The antibody Fv covered a largely acidic surface of an HTH cro/C1-type domain-containing protein from Deferribacterales. This surface joined the end of an early helix to the helical turns, loops and tail at the C-terminus.

Target sequence: MDEYQDFLKRVSDNVKRMRLERGKTTEEIAFEALGHSSTAFVNQAENLKNGKHFNLKHLYLLAKYYECSIEVFLSDTDI

Starting Fv: VH: EVQLQESGPSLVKPSQTLSLTCSVTGDSMSGGALSWIRKFPGNKLEYMGYIYGDGKTGYHPSLKSRISITRDTSKNQHYLQLSSVTTEDTATYYCANIPLEYWGEGTLVTVSA VL: DIVLTQSPATLSVTPGDSVSLSCRASQSVNVFLHWYQQKSHESPRLLIKYTSYSASGIPSRFSGSGSGTDFTLSINSVETEDFGMYFCQQSKRQPWTFGGGTKLEIK

The two are predicted to dock like this:
Amino acid sequence: MDEYQDFLKRVSDNVKRMRLERGKTTEEIAFEALGHSSTAFVNQAENLKNGKHFNLKHLYLLAKYYECSIEVFLSDTDI
Amino acid sequence: EVQLQESGPSLVKPSQTLSLTCSVTGDSMSGGALSWIRKFPGNKLEYMGYIYGDGKTGYHPSLKSRISITRDTSKNQHYLQLSSVTTEDTATYYCANIPLEYWGEGTLVTVSA
Amino acid sequence: DIVLTQSPATLSVTPGDSVSLSCRASQSVNVFLHWYQQKSHESPRLLIKYTSYSASGIPSRFSGSGSGTDFTLSINSVETEDFGMYFCQQSKRQPWTFGGGTKLEIK
């Protein structure tokens, strides 16, 4: 349980880092990468709020959007 | 498309502060992260540090006591200051985005008495 | 710091040859290994990102492979425009570091 929550935090932190590096807003990601019209999900998933997290489909779409390996979102990195 | 351009003096005396500007034009990088990299004589590249859109910075440990990276978002400009320079700081200085996809043209800075 | 060791330091080839450039990391960088080309008097140009993903506009003769600590940039059928310096760079850990470079030159 703690280990899984640590993994989810790592994924959320990686997604947020990738977005911030590129100067993208949560609206831009929701619309351009995920096909969503709402920023609420992206904000909640990046911060693990209200039980929200990125699933495999989200990570697949983000990897396509950033033209990178999905492993980027799963790996242990630092800022 | 994004374009980056470094500007500043080409000659700096030892013990002075090297100050460079990176001007960003084109589509929206003003909120994104920016890096400074330098290339020494002999083709050695060194990642100097970064500034994120939220103002968070990170610096190469060997430079931490002498380096400052700042920005002015209203001007789409980023700044590098390197204090107490020596001849060993002679290099071509580049700015680049993260993840180092767009690079400026580079500016040669010579540190000489 | 993660040290990237590139070999060979210089590679002399005839146009049309196929070549491989090596980058070895002092500790695992997972997939966070990138390749750049730099010709005389130019800025670095991103070729391959995240081990094996081509950057936009890069000819298909360039490819990347490897994992963890051992990485390779392959150039199939070298063209005269390919001569210059090649650098690897890791983004797994700050500070980000570059390899010492491989010079690709005409035999």
């Amino acid at each position: 349980m703690d280990e899984y929550q640590d993994f989810l935090k790592r994924v959320s932190d990686n997604v947020k880092r990738m977005r911030l590096e590129r100067g993208k807003t949560t609206e831009e990601i929701a619309f351009e990468a995920l096909g969503h019209s709402s920023t609420a999900f992206v904000n909640q998933a990046e911060n693990l709020k209200n039980g929200k997290h990125f699933n495999l489909k989200h990570l697949y779409l983000l990897a396509k959007y950033y033209e990178c390996s999905i492993e980027v979102f799963l790996s242990d990195t630092d800022i | 498309e994004v374009q980056l351009q470094e500007s500043g003096p080409s000659l700096v005396k030892p013990s002075q502060t090297l100050s460079l500007t990176c001007s960003v034009t084109g589509d929206s990088m003003s909120g994104g992260a920016l890096s400074w990299i330098r290339k020494f004589p002999g083709n050695k590249l060194e990642y100097m540090g970064y500034i994120y859109g939220d103002g968070k910075t990170g610096y190469h440990p060997s430079l931490k006591s002498r380096i400052s990276i700042t920005r002015d978002t209203s001007k789409n400009q980023h700044y590098l200051q390197l204090s107490s320079v020596t001849t060993e700081d002679t290099a071509t200085y580049y700015c680049a985005n993260i993840p180092l996809e767009y690079w400026g043209e580079g500016t040669l800075v010579t540190v000489s008495a | 710091d993660i040290v990237l060791t590139q070999s060979p330091a210089t590679l002399s080839v005839t146009p049309g040859d196929s070549v491989s450039l090596s980058c070895r990391a002092s500790q695992s960088v997972n997939v966070f290994l990138h390749w750049y080309q730099q010709k005389s008097h130019e800025s670095p140009r991103l070729l391959i990102k995240y081990t094996s993903y081509s950057a936009s506009g890069i000819p298909s003769r360039f490819s990347g492979s490897g994992s963890g600590t051992d990485f390779t940039l392959s150039i199939n059928s070298v063209e005269t425009e390919d001569f210059g310096m090649y650098f690897c760079q890791q983004s797994k850990r700050q500070p980000w570091t570059f390899g010492g470079g491989t010079k690709l030159e005409i035999k």

Binder residues are marked HC (heavy chain) or LC (light chain), and unmarked residues belong to the target. Numbering is sequential along each chain. Every structure and effect described here came from computational prediction, not measurement. Each variant was built on the best design so far, the incumbent, and compared with it.

## Variant 1

HC Y52F, LC F32L and LC Y50H altered three aromatic residues. HC Y52 had hydrogen-bonded to target E21 and packed against E21 and I79. LC F32 had rested on V72, S75 and T77, and LC Y50 on C68 and V72. In the model, the combination appeared to leave the Fv far worse at binding. No reliable complex emerged, and no single mutation could be blamed.

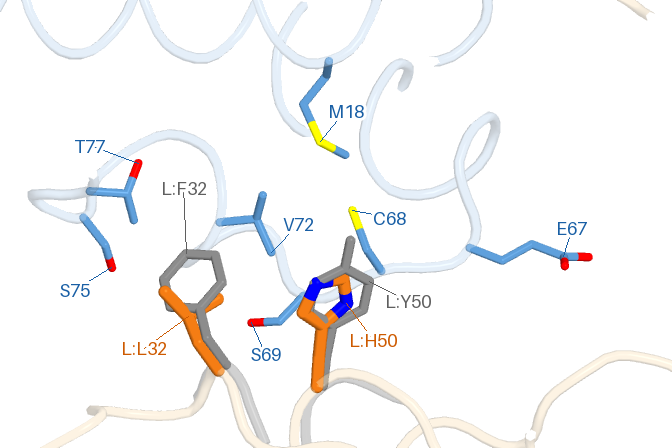
LC Y50H and LC F32L are overlaid on the earlier pose, with old side chains gray, new ones orange, and target residues, including C68, V72 and T77, blue. The close-ups each come from a single predicted structure, whose polar contacts are dashed; the text follows the consensus of the predictions, so the two can differ.

## Variant 2

LC K49R replaced a framework lysine that formed a salt bridge with target E67. There was reason to expect weaker binding. The variant could not be placed with confidence. Since arginine kept the charge, the size or geometry of lysine probably mattered too.

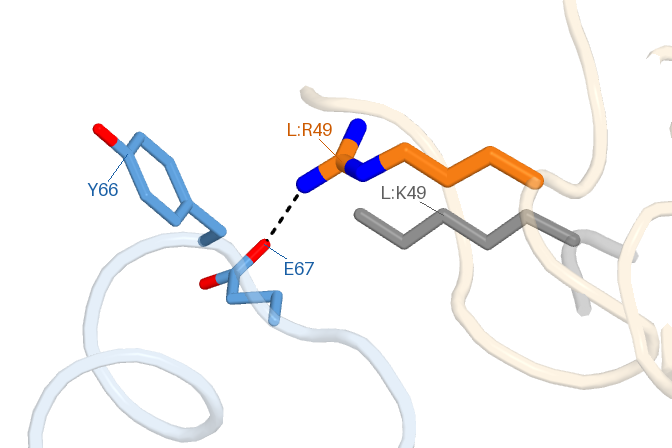
LC K49R is shown with target Y66 and E67.

## Variant 3

LC F32L, LC K92N and LC W96I came together. LC F32 had covered target V72, S75 and T77, while LC K92 had lain against T77 and hydrogen-bonded to the D76 backbone. LC W96 had no consistent partner. The mutations were expected to improve binding, and all three passed into the new incumbent.

LC N92 hydrogen-bonded to T77, and both it and LC Q94 made backbone-to-backbone hydrogen bonds with D78. LC R93 now bonded to the D76 backbone and packed against D78. LC L32 and LC I96 only grazed the target, and HC P99 lost its packing against R22. Closer pairing of CDR-L3 with the target's tail plausibly explained the gain, though no mutation was tested alone.

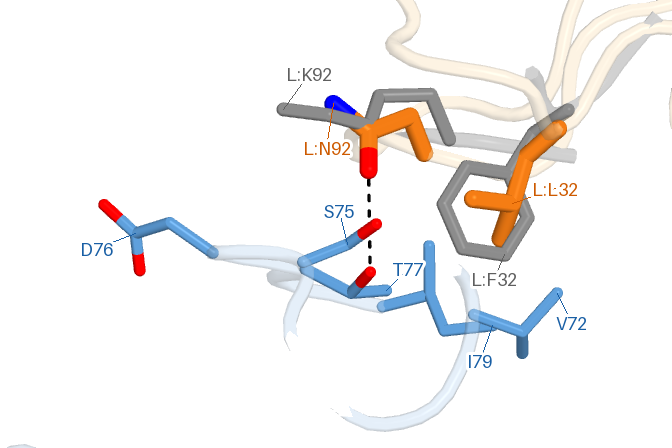
LC K92N and LC F32L are shown with target V72, S75, D76, T77 and I79.

## Variant 4

HC S28D, HC A33S and HC Y50Q were combined. HC S28 had brushed target R22, HC A33 had packed against E21 with a hydrogen bond between their backbones, and HC Y50 had rested on I79 and bonded to its backbone. When these mutations were made, predicted binding fell sharply. Without a dependable structure, disruption near E21 or I79 remained only a guess.

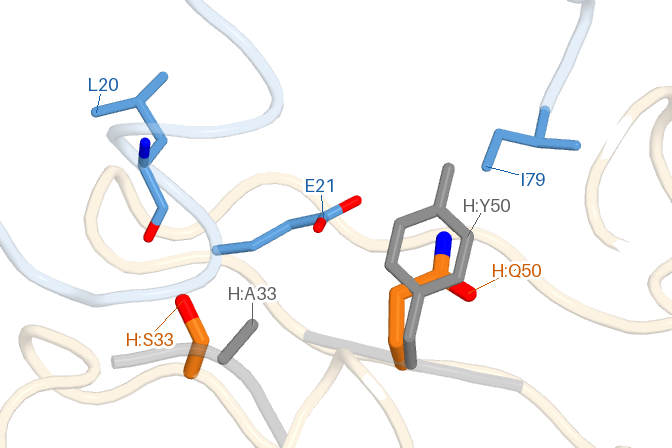
HC A33S and HC Y50Q are overlaid on the earlier pose beside target L20, E21 and I79.

## Variant 5

HC S28D was next made alone, replacing the serine that lightly touched target R22. This Fv was a weaker predicted hit than the incumbent. It adopted a different pose, in which the aspartate had no steady contact. An acid placed near an arginine had thus produced no salt bridge, and the contacts did not explain the shift.

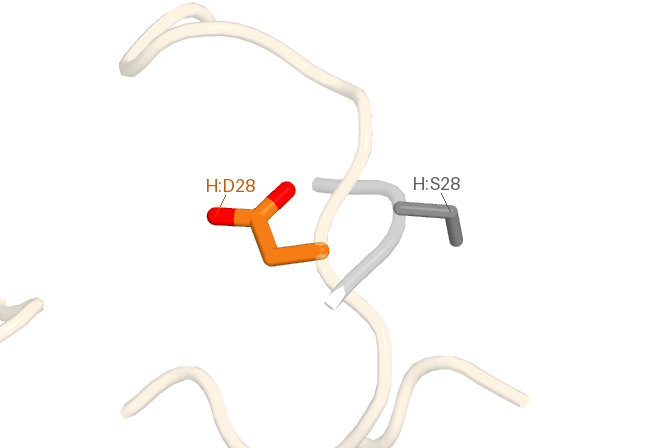
HC S28D is shown with the old binder laid onto the new pose and no target residue near enough to draw.

## Variant 6

LC Y50F removed the hydroxyl from the CDR-L2 ring that lay against target C68 and V72. In the model, this appeared to make the Fv a far poorer binder. No trustworthy pose was found. Because phenylalanine retained the ring, the hydroxyl seemed important in a way that packing alone did not reveal.

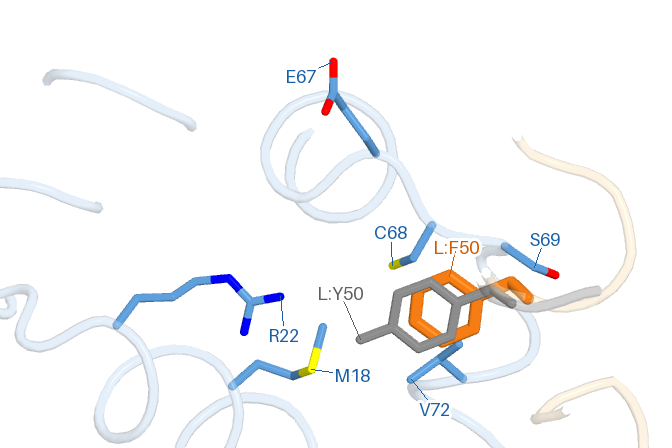
LC Y50F is overlaid on the earlier pose among target residues including M18, R22, C68 and V72.

## Variant 7

LC Q94S shortened a glutamine that packed against target I79, hydrogen-bonded to its backbone, and paired backbone to backbone with D78. There was reason to expect stronger binding, and the variant became the incumbent. Serine kept the D78 bond but gave up the I79 contacts, while LC K49 stopped packing against E67 yet kept its salt bridge. These losses did not explain the gain, although a smaller side chain may have fitted more easily beside the tail.

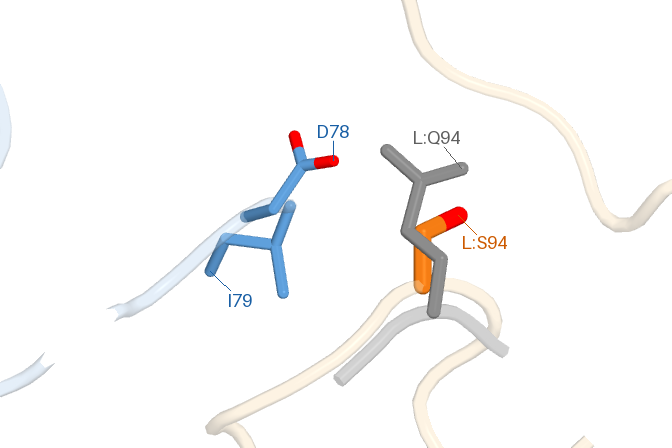
LC Q94S is shown with target D78 and I79.

## Variant 8

LC K49R, LC Y50P and LC S94G followed. LC K49 had formed the salt bridge with target E67, and LC S94 the backbone bond with D78. In this incumbent, LC Y50 hydrogen-bonded to R22 as well as covering C68 and V72. The set was expected to weaken binding greatly.

The model gave no reliable arrangement. LC K49R had already been unfavorable alone, and proline removed both the ring and the hydroxyl of LC Y50, so either could have contributed. The effect of glycine could not be separated.

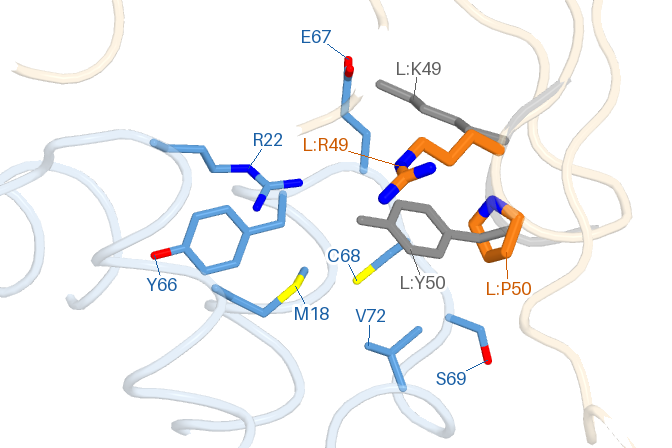
LC Y50P and LC K49R are overlaid on the earlier pose near target residues including R22, E67, C68 and V72.

## Variant 9

LC Y53W, LC S91N and LC N92I were made together. LC Y53 had lain across target E67, C68 and S69, and LC S91 had grazed T77 and I79. LC N92 had hydrogen-bonded to T77 and the D78 backbone. With these mutations, predicted binding went down.

LC W53 and LC N91 reproduced the old contacts. LC I92 kept the D78 bond and packed against T77, but could bond to it only through its own backbone. Despite some added packing elsewhere, LC N30 lost its packing against S75, and LC S94 exchanged its backbone pairing with D78 for a different hydrogen bond. A less favorable polar fit along the tail may have been the cost.

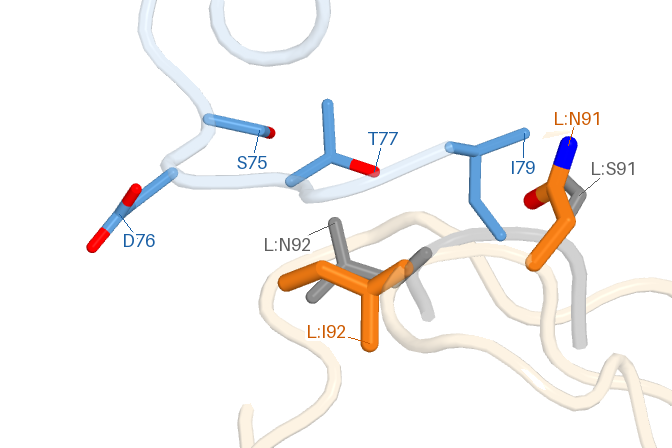
LC N92I and LC S91N are shown with target S75, D76, T77 and I79.

## Variant 10

HC Y50T, LC Y53T and LC S91R spanned both chains. HC Y50 had lightly touched target I79, LC Y53 had covered E67 through S69, and LC S91 had brushed T77 and I79. In the model, the Fv appeared far worse at binding.

LC R91 gained a salt bridge with E21, but the threonines made little or no contact. CDR-L3 also lost its hydrogen bond to T77 and part of its hold on D78. The new charge pair apparently could not offset the missing rings and the loosened tail.

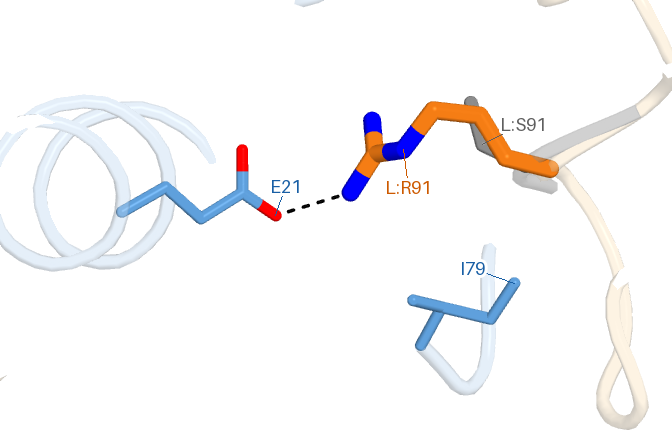
LC S91R is shown with target E21 and I79.

## Variant 11

HC Y52T, LC Y53G and LC R93V each shortened a side chain. HC Y52 had packed against and hydrogen-bonded to target E21, and LC Y53 had covered E67 through S69. LC R93 had held D76 by a salt bridge and a hydrogen bond to its backbone, while resting on D78. There was reason to expect much weaker binding. No pose was credible, perhaps because three separate patches were disturbed at once.

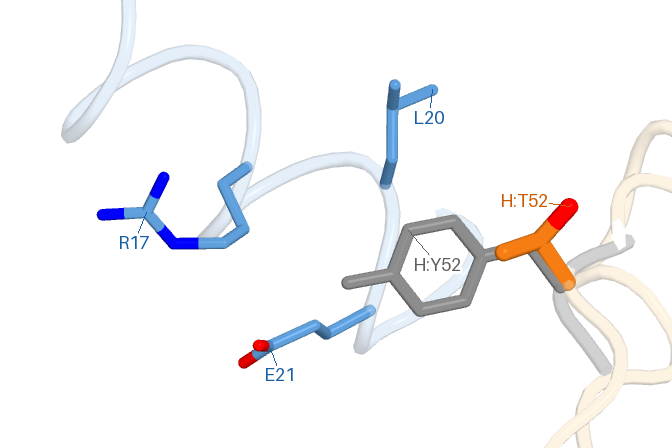
HC Y52T is overlaid on the earlier pose beside target R17, L20 and E21.

## Variant 12

LC N30G removed a CDR-L1 side chain that rested against target S75. The mutation was expected to weaken binding severely. Glycine made no lasting contact. The lost packing seemed modest for so large an effect, so added loop flexibility may also have contributed.

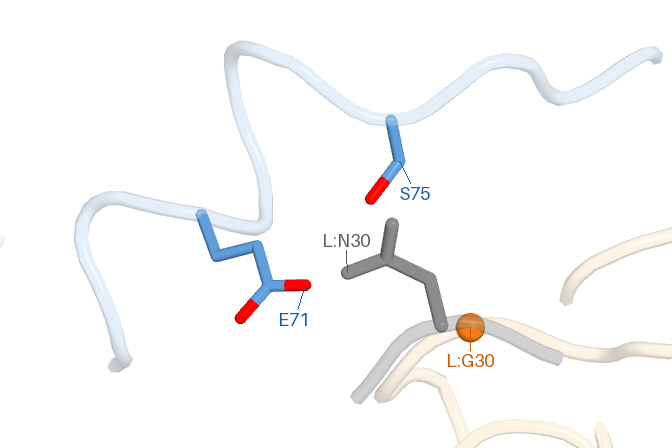
LC N30G is shown with target E71 and S75.

## Variant 13

LC R93L replaced the arginine that paired with target D76 and lay against D78. When this mutation was made, predicted binding dropped steeply. The complex could not be modelled reliably. Leucine, like the valine tried earlier, offered neither charge nor side-chain hydrogen bonds, which suggested that the acidic tail favored a basic partner here.

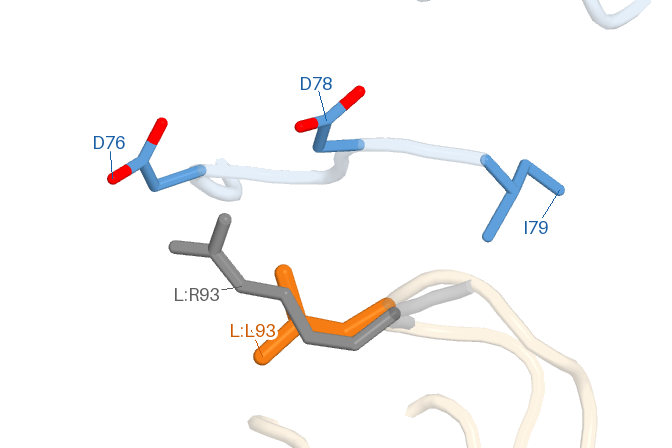
LC R93L is overlaid on the earlier pose beside target D76, D78 and I79.

## Variant 14

HC I98R changed a CDR-H3 isoleucine that packed against target E21. This Fv was a stronger predicted hit than the incumbent and replaced it.

Arginine kept the E21 packing and added a hydrogen bond to the I79 backbone. HC Y52 gained packing against L20, and HC P99 against E21 and R22, although HC A33 lost its packing against E21. No salt bridge appeared, so the benefit probably came from a long side chain that could pack with its stem and donate a hydrogen bond with its tip.

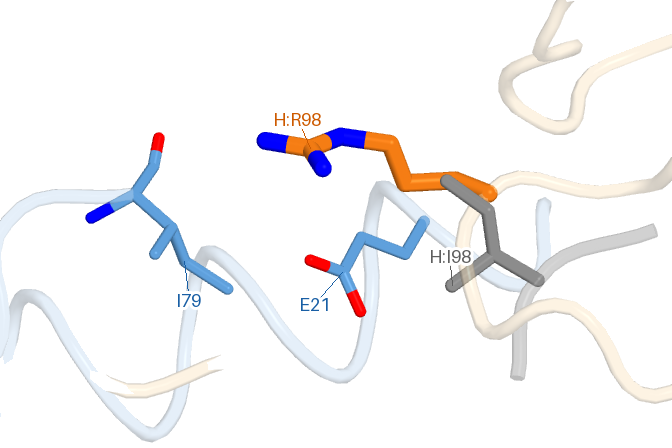
HC I98R is shown with target E21 and I79.

## Variant 15

HC Y50S removed a CDR-H2 ring that only skimmed target I79. In the model, this appeared to leave the Fv much worse at binding. Serine had no steady partner, HC Y52 lost its packing against L20, and HC P99 lost its packing against E21. The tyrosine may have supported neighboring loops, consistent with the poor showing of the combinations that placed glutamine or threonine here.

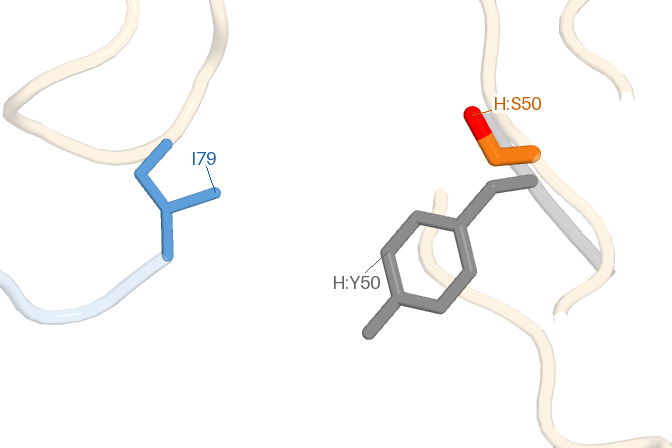
HC Y50S is shown with target I79.

## Variant 16

LC V31K put lysine in place of a valine that packed against target E71. There was reason to expect far weaker binding.

Lysine still packed against E71 and bonded to it through its own backbone, but formed no salt bridge. Elsewhere, HC R98 gained a salt bridge with E21 while approaching the like-charged R17. HC P99 lost its packing against E21 and R22, and LC Y50 its hydrogen bond to R22. The longer side chain seemed to have unsettled the wider interface.

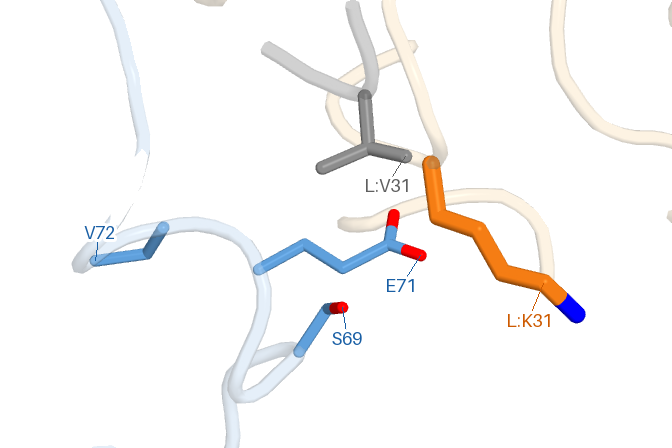
LC V31K is shown with target S69, E71 and V72.

## The resulting design

The best design was variant 14, which carried HC I98R, LC F32L, LC K92N, LC Q94S and LC W96I. It was predicted to bind far better than the starting Fv, and its interface was modelled with confidence.

Final Fv: VH: EVQLQESGPSLVKPSQTLSLTCSVTGDSMSGGALSWIRKFPGNKLEYMGYIYGDGKTGYHPSLKSRISITRDTSKNQHYLQLSSVTTEDTATYYCANRPLEYWGEGTLVTVSA VL: DIVLTQSPATLSVTPGDSVSLSCRASQSVNVLLHWYQQKSHESPRLLIKYTSYSASGIPSRFSGSGSGTDFTLSINSVETEDFGMYFCQQSNRSPITFGGGTKLEIK

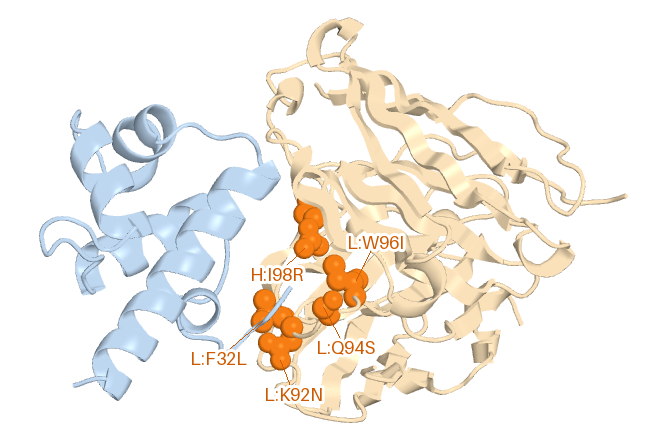
The whole final complex is shown with the target pale blue, the binder pale orange, and side chains that differ from the start as orange spheres.

Along the target's acidic tail, the predictions favored a polar CDR-L3. LC R93 formed salt bridges with D76 and D78, flanked by the compact LC N92 and LC S94, whose backbones bonded to D78. From E67 to S75, they favored lysine at LC 49 for its salt bridge, tyrosines at LC 50 and LC 53 for packing, and the modestly sized LC N30 and LC V31. The hydroxyl of LC Y50 also reached R22. Around E21 and R22, the favored design used the backbone of HC A33, packing from HC Y52 and HC P99, a salt bridge from HC E101, and a long hydrogen-bond donor at HC 98 that extended to I79.

The predictions argued against trimming the interface tyrosines, even the lightly engaged HC Y50, and against glycine at LC 30, arginine at LC 49 or a hydrophobic residue at LC 93. They also gave no support to adding a charge merely because its opposite lay nearby, as at HC 28 and LC 31.